Client: The target is an integration host factor-like helix-two turn-helix domain-containing protein from an unclassified Pseudonocardia.

Target sequence: MALPHLAANERAAALDKALAARRERAAVKARLRRSETSVEDVLNQAQTNDALQQIKVVELLLALPNFGNHRATALMQRLRIAPNRRIRGLGRRQREALRIEYPRP

Starting minibinder: MSEAEELLLDTLWNTFKIFKEKVRRGQGAEVREDLRMHIEYIRRAIRASSPEMAEDLRFLLREAEELLREIE

The predicted pose of the binder on its target:
């Protein structure tokens, strides 16, 4: 990755943070799969965590146990959430709707 | 999106966050031209990207342009 408008150490730091963010997102999705966290908890954590802001909503839903593509697509269509939408792109109403649908147990 | 596209997007976001932090510290004048270069890079990347990647890059572009306006 060539970003010549940054110093070399800043380019390395940006890449390191990007790789760490990808690992963090994978870990959160794994916790969702294992029912160790909830959609509501992830949305709340994302308010102060840029790495989680980058998670695609469809990927968030598909991480839930027994939640397939048809259910995820239907839910996102009903809530008017674009197919590629990431958490950072959700409006307040869309966030609240997801919290209500998938609250903490 | 591919893993390569995801990594590039994340790297461009983290690069933008470096600029945002420098502006927050009062170093806006020092980074103004570098931020303009980053914005142009994003614009070029949009034209070369898949529709999914372009959508994400347009979001980043709006954020970067707003930051530039803060320091102009």
């Amino acid at each position: 990755m060539a970003l010549p408008h940054l110093a070399a150490n800043e380019r390395a730091a940006a890449l390191d943070k990007a790789l760490a963010a990808r690992r963090e997102r994978a870990a959160v999705k794994a916790r969702l799969r294992r029912s160790e966290t909830s959609v509501e908890d992830v949305l709340n954590q994302a308010q102060t965590n840029d790495a989680l802001q980058q998670i695609k909503v469809v990927e968030l839903l598909l991480a839930l146990p027994n939640f397939g593509n048809h259910r995820a697509t239907a839910l996102m269509q009903r809530l008017r959430i674009a197919p590629n939408r990431r958490i950072r792109g959700l409006g307040r109403r869309q966030r609240e709707a997801l919290r209500i649908e998938y609250p903490r147990p | 999106m591919s893993e390569a596209e995801e990594l590039l997007l994340d790297t461009l976001w983290n690069t933008f966050k470096i600029f945002k932090e420098k502006v927050r510290r009062g170093q806006g004048a020092e980074v103004r031209e570098d931020l303009r270069m980053h914005i142009e890079y994003i614009r070029r990347a949009i034209r070369a990207s898949s529709p999914e990647m372009a959508e994400d890059l347009r979001f980043l572009l709006r954020e970067a342009e707003e930051l530039l306006r803060e320091i102009e």

Consultant: Every structure and binding effect discussed here is a computational prediction rather than a measurement.

Client: In what direction, if any, is E6K/L9V predicted to move binding?

Consultant: Downward, so the starting design remains the incumbent. In helix 1 of the binder, E6 forms a salt bridge with target R86, while L9 only grazes the target. The variant cannot be placed reliably, but a lysine facing that arginine plausibly turns attraction into repulsion.

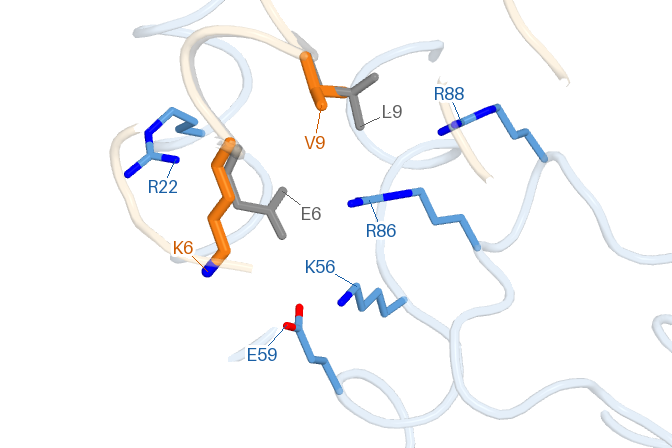
E6K/L9V laid onto the earlier design's pose near target R22, K56 and R86, with old side chains gray, new ones orange and target residues blue. These views use one predicted model apiece and draw its polar contacts as dashes; some don't hold up in repeat predictions, and the text doesn't count them.

Client: Does N14A/H38F gain or lose predicted affinity compared with the incumbent?

Consultant: It gains a great deal and becomes the incumbent. Binder N14 lies against target A14 and K17, and alanine keeps only the contact with A14. In helix 2, binder H38 hydrogen-bonds to target H5, whereas phenylalanine merely brushes L3 and H5. These lighter contacts do not explain the gain, though a small, helix-friendly alanine may let helix 1 settle more comfortably.

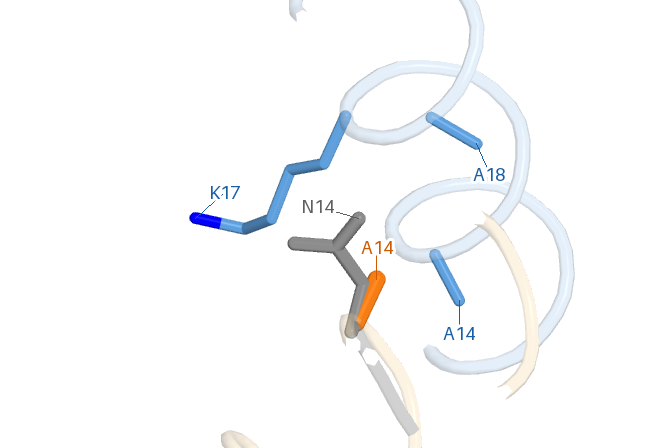
N14A beside target A14, K17 and A18.

Client: Assume D10W/I18F/E52Q is introduced. Is binding predicted to drop?

Consultant: Yes, sharply. Binder D10 trades its salt bridge with target R25 for a broad tryptophan contact that includes K17, A18 and D50. Binder I18 rests on target L6 and E10, but phenylalanine finds no lasting partner. In helix 3, E52Q reduces a salt bridge with target K56 to a hydrogen bond. The added surface apparently cannot repay the lost charge pairs and fit.

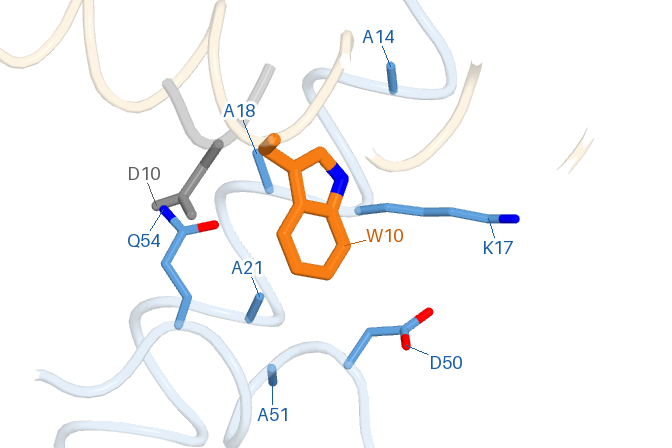
D10W among target K17, A18, A21, D50 and A51.

Client: Could you check whether T15I/F59D gives the target a stronger predicted partner?

Consultant: No, a roughly equivalent one, and the incumbent stays. Isoleucine at binder position 15 keeps threonine's contact with target L6 and adds L3. Binder F59 lies over target R88 and G89, and aspartate lets go of both. The replacements may offset each other, or neither may matter much.

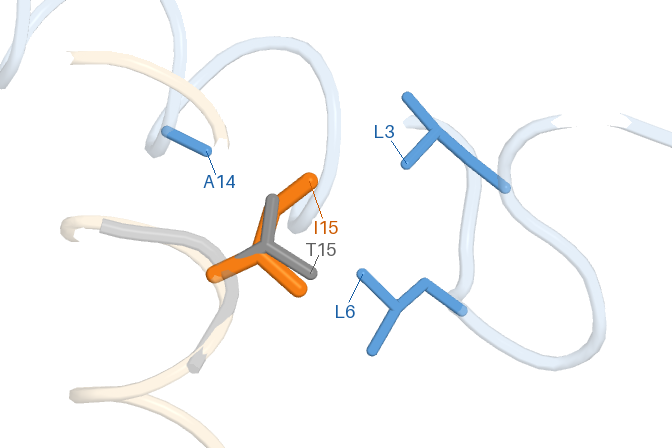
T15I beside target L3, L6 and A14.

Client: Can you tell me whether E3H/T15W improves or worsens predicted binding?

Consultant: It worsens it. Binder position 3 only skims target R22 with either residue. Tryptophan at 15 reaches beyond target L6 to L3, P4 and R11, but binder L12 loses target L3 and binder I18 loses target L6. The large ring seems to displace its neighbors.

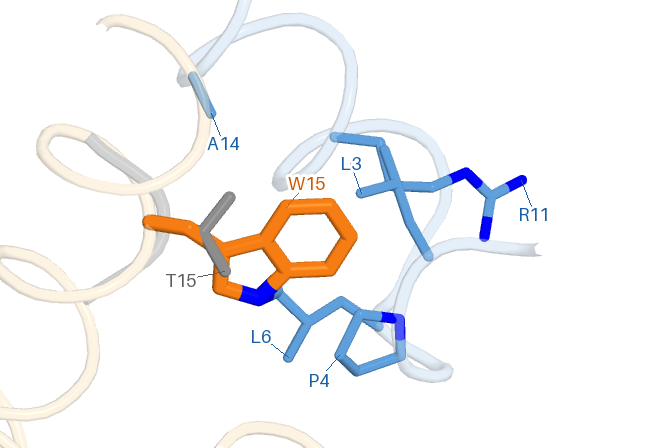
T15W among target L3, P4, L6 and R11.

Client: Does L7Q/A14M show enhanced predicted affinity over the incumbent?

Consultant: No, diminished. Binder L7 sits against target L15 and L19, and glutamine exchanges that hydrophobic contact for a hydrogen bond to R22. Methionine at binder position 14 extends past target A14 to K17 and A18. The cost could come from polarity at 7, crowding at 14, or both.

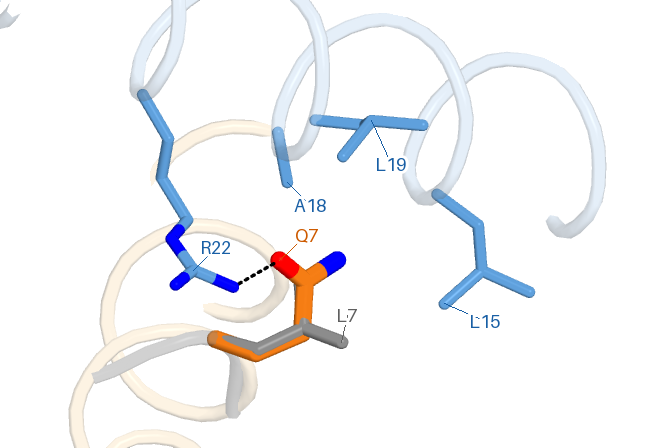
L7Q near target L15, L19 and R22.

Client: Which way is L7P/K22L predicted to move binding?

Consultant: Steeply downward. The variant gives up binder L7's contact with the target leucines and binder K22's salt bridge with target E10. No trustworthy arrangement of the complex emerges, but proline lacks a backbone amide hydrogen and probably distorts helix 1.

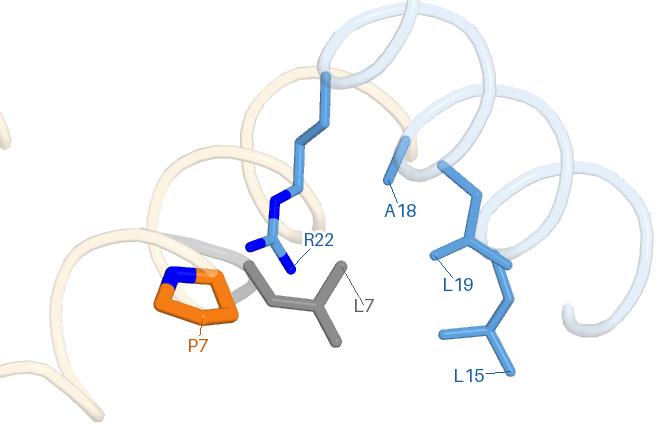
L7P near target L15, A18, L19 and R22.

Client: Is L7D/E52R/E55N expected to gain or lose affinity?

Consultant: It is expected to lose heavily. Its position on the target is uncertain, so only the old contacts guide us. Aspartate puts a charge where binder L7 meets target L15 and L19, and arginine could repel target K56, the partner of binder E52. Binder E55 has only a marginal contact with target N84 to lose.

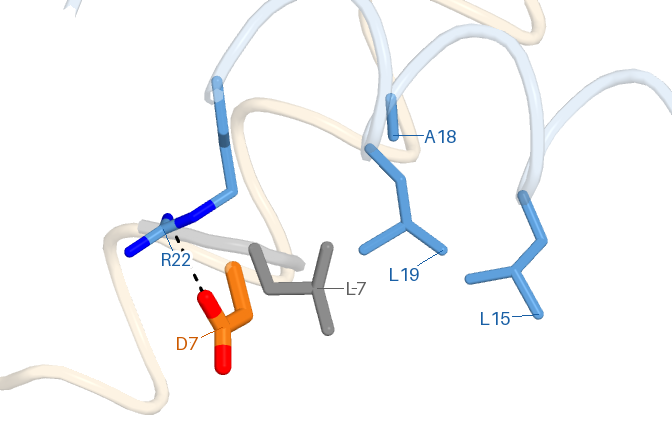
L7D near target L15, A18, L19 and R22.

Client: Suppose F38W/D56E is introduced. Does predicted binding fall?

Consultant: Yes, it falls. Binder F38 brushes target L3 and H5, while tryptophan leans on P4. Glutamate at binder position 56 retains aspartate's salt bridge with target R86. Both side chains grow, which may strain the fit, but the contacts show no clear cause.

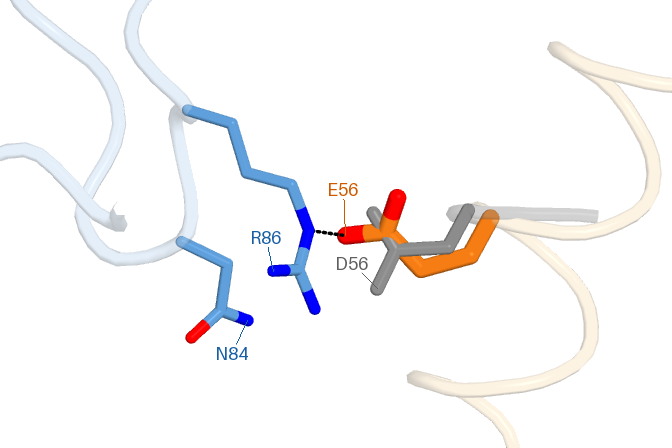
D56E beside target N84 and R86.

Client: Does T15S/D34N give the target a stronger partner in the predictions?

Consultant: Yes, a stronger one, and it becomes the incumbent. Both replacements lighten their own contacts: binder S15 only skims target L6, where threonine rests, and binder N34 only skims target H5, where aspartate rests. Elsewhere, binder L7 picks up target M1 and binder Y41 hydrogen-bonds to the backbone of target A2, though binder L12 loses target L3. The target's N-terminal loop may have room to settle differently.

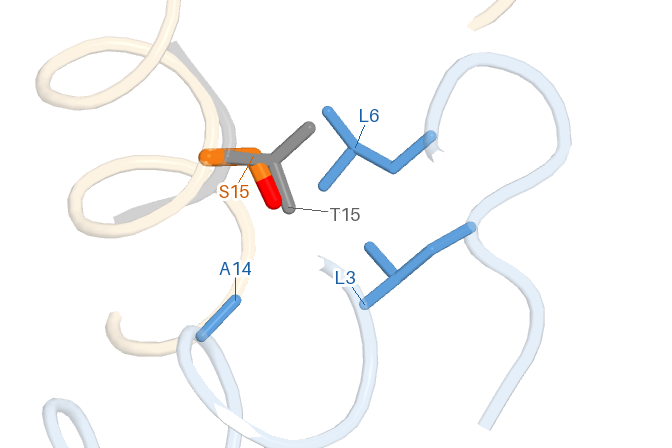
T15S beside target L3, L6 and A14.

Client: Does T11V/L12H/Y41F improve or worsen modelled binding?

Consultant: It improves it, and all three replacements carry forward. Binder T11 touches target M1, L3 and A14, while valine keeps M1 and L3 and reaches L15 and A18. Swapping a hydroxyl for a methyl plausibly suits these nonpolar neighbors, although its share of the gain is not isolated. Binder position 12 stays peripheral, and F41 gives up tyrosine's hydrogen bond while remaining on target P4 and H5. Meanwhile, binder L7 shifts from target M1, L15 and L19 to R22, and binder W13 gains target Q54.

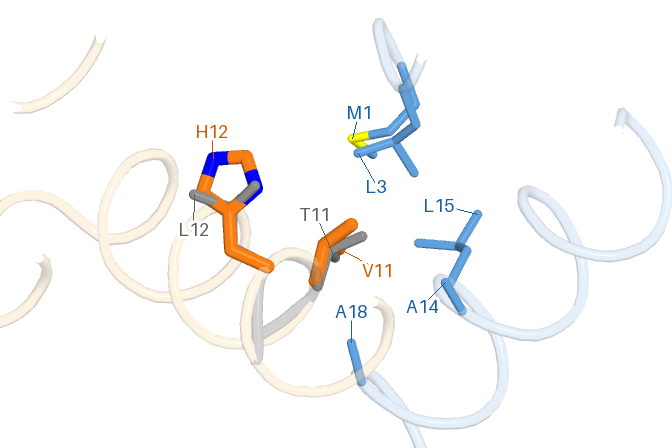
T11V/L12H near target M1, L3, L15 and A18.

Client: Is affinity predicted to be enhanced with E6A/W13D/I18H?

Consultant: No, diminished. Alanine removes binder E6's salt bridges with target K56 and R86. Binder W13 hydrogen-bonds to target Q54 and lies against R88, while aspartate hardly reaches Q54. Histidine at binder position 18 hydrogen-bonds to target E10 but abandons isoleucine's contacts with L6 and A14, and binder K22 loses its bridge to that glutamate. Any of these losses could contribute.

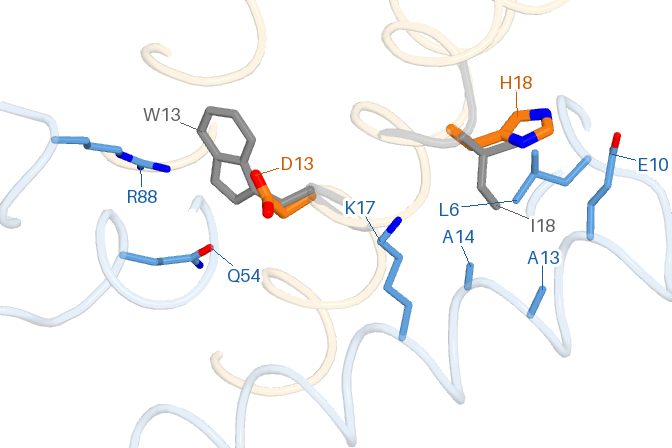
I18H/W13D near target L6, E10, Q54 and R88.

Client: In what direction does A14I/F19W move predicted binding?

Consultant: Far downward. Isoleucine at binder position 14 adds target A18 to alanine's contacts with A14 and K17. Tryptophan at 19 keeps phenylalanine's contacts with target H5 and L6 and adds a hydrogen bond to the H5 backbone. Yet binder V11 loses target A18 and binder W13 loses target Q54, suggesting that the extra bulk pushes helix 1 out of position.

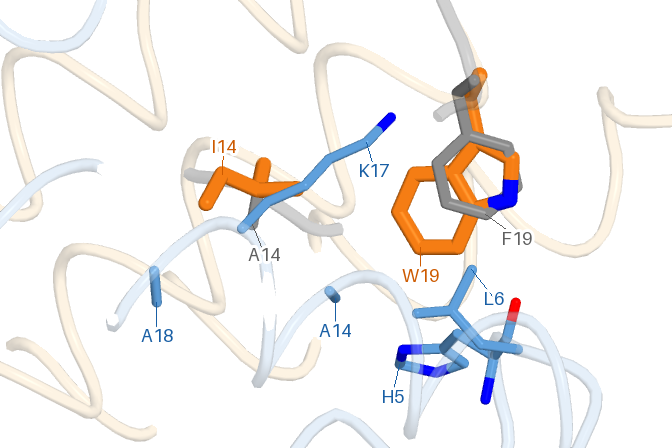
A14I/F19W against target H5, L6, A14, K17 and A18.

Client: Does I18K/K22R gain or lose affinity in the predictions?

Consultant: It loses affinity. Lysine at binder position 18 forms a salt bridge with target E10 but leaves L6 and A14, which isoleucine covers. Arginine at 22 fails to keep the original bridge to that glutamate. The variant in effect relocates a charge pair and sheds hydrophobic contact, which probably explains the decline.

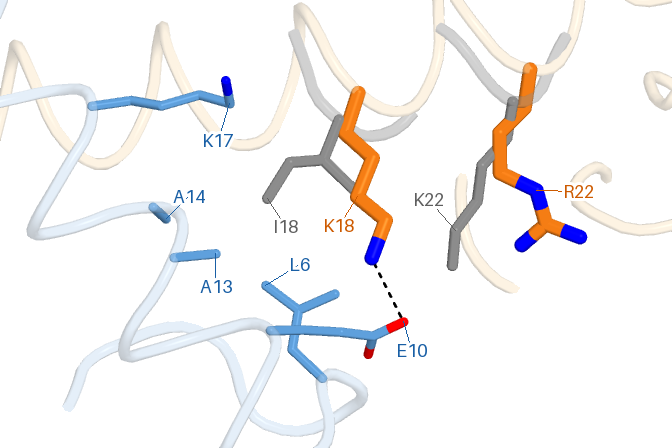
I18K/K22R near target L6, E10 and A14.

Client: With S15F/M37H in place, is binding predicted to drop?

Consultant: Yes, by a large margin. Phenylalanine presses against target L3, L6, R11 and A14, where binder S15 makes only light contact. Binder position 37 stays at the fringe, near target P4. Binder V11, I18 and F19 lose target A18, L6 and H5, respectively. As with tryptophan, a ring at 15 appears to act as a wedge.

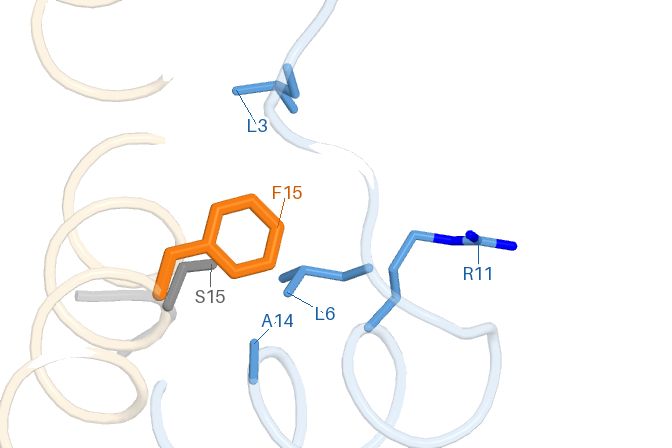
S15F among target L3, L6, R11 and A14.

Client: Could you check whether L7D/W13L makes a stronger predicted partner than the incumbent?

Consultant: No, a weaker one. Aspartate turns binder L7's contact with target R22 into a salt bridge. Leucine at binder position 13 still touches target Q54 but lacks tryptophan's hydrogen bond to it and its reach to R88. The new charge pair seems insufficient to make up for the two larger hydrophobic side chains.

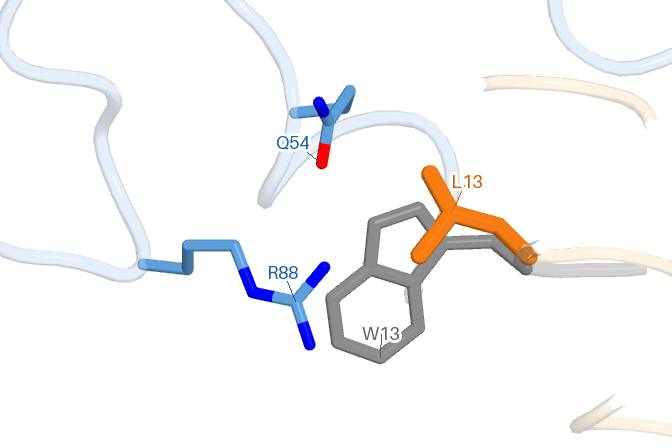
W13L beside target Q54 and R88.

Client: Is V11I/A14L/E21I expected to improve or worsen binding?

Consultant: It is expected to worsen it. Isoleucine at binder position 11 touches target A14 and L15 but loses valine's contacts with M1, L3 and A18. Leucine at binder position 14 spreads onto target A18, and E21I removes a salt bridge with target K17. Crowding and the lost charge pair are both plausible causes.

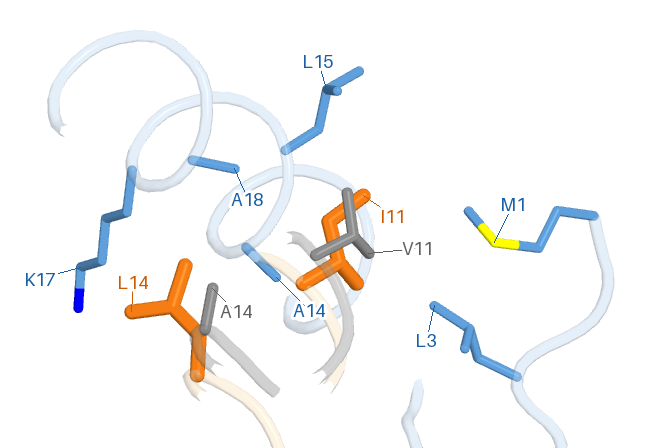
V11I/A14L near target M1, L3, A14, L15, K17 and A18.

Client: Which design is best overall?

Consultant: The one carrying T11V/L12H/N14A/T15S/D34N/H38F/Y41F. Its predicted binding is far better than the starting design's, and its interface is modelled with confidence.

Final sequence: MSEAEELLLDVHWASFKIFKEKVRRGQGAEVRENLRMFIEFIRRAIRASSPEMAEDLRFLLREAEELLREIE

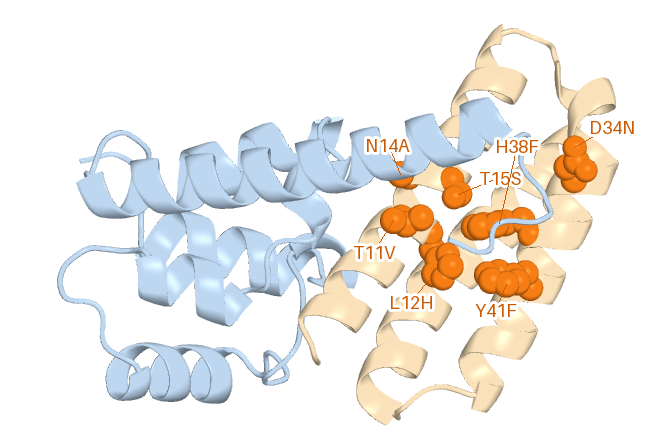
The final complex, with the target pale blue, the binder pale orange and side chains that differ from the start as orange spheres.

Client: What does this target want from a binder?

Consultant: Since replacements come in groups, the lessons for single positions are inferences. The predictions favor a helix 1 with compact side chains at its center: valine at 11 among target M1, L3, L15 and A18, alanine at 14 facing target A14, and serine at 15, where isoleucine also seems tolerated. Larger hydrophobic residues flank these, with binder L7 against target R22, W13 against Q54 and R88, and I18 and F19 against L6. From helix 2, binder N34, F38 and F41 meet target H5.

Around that center, the predictions favor complementary charges. Binder E3 and D10 pair with target R22, D10 also with R25, and E21 with K17. Binder E6, E52, E55, D56 and E63 serve the target's basic patch of K56, R85, R86 and R88, while binder K22 pairs with target E10.

They disfavor bulk at binder position 14, aromatic rings at 15, proline or polar residues at 7, and positive charge at 6 or 52. They also disfavor giving up W13 or I18, even when the replacement at 18 brings a new hydrogen bond or salt bridge.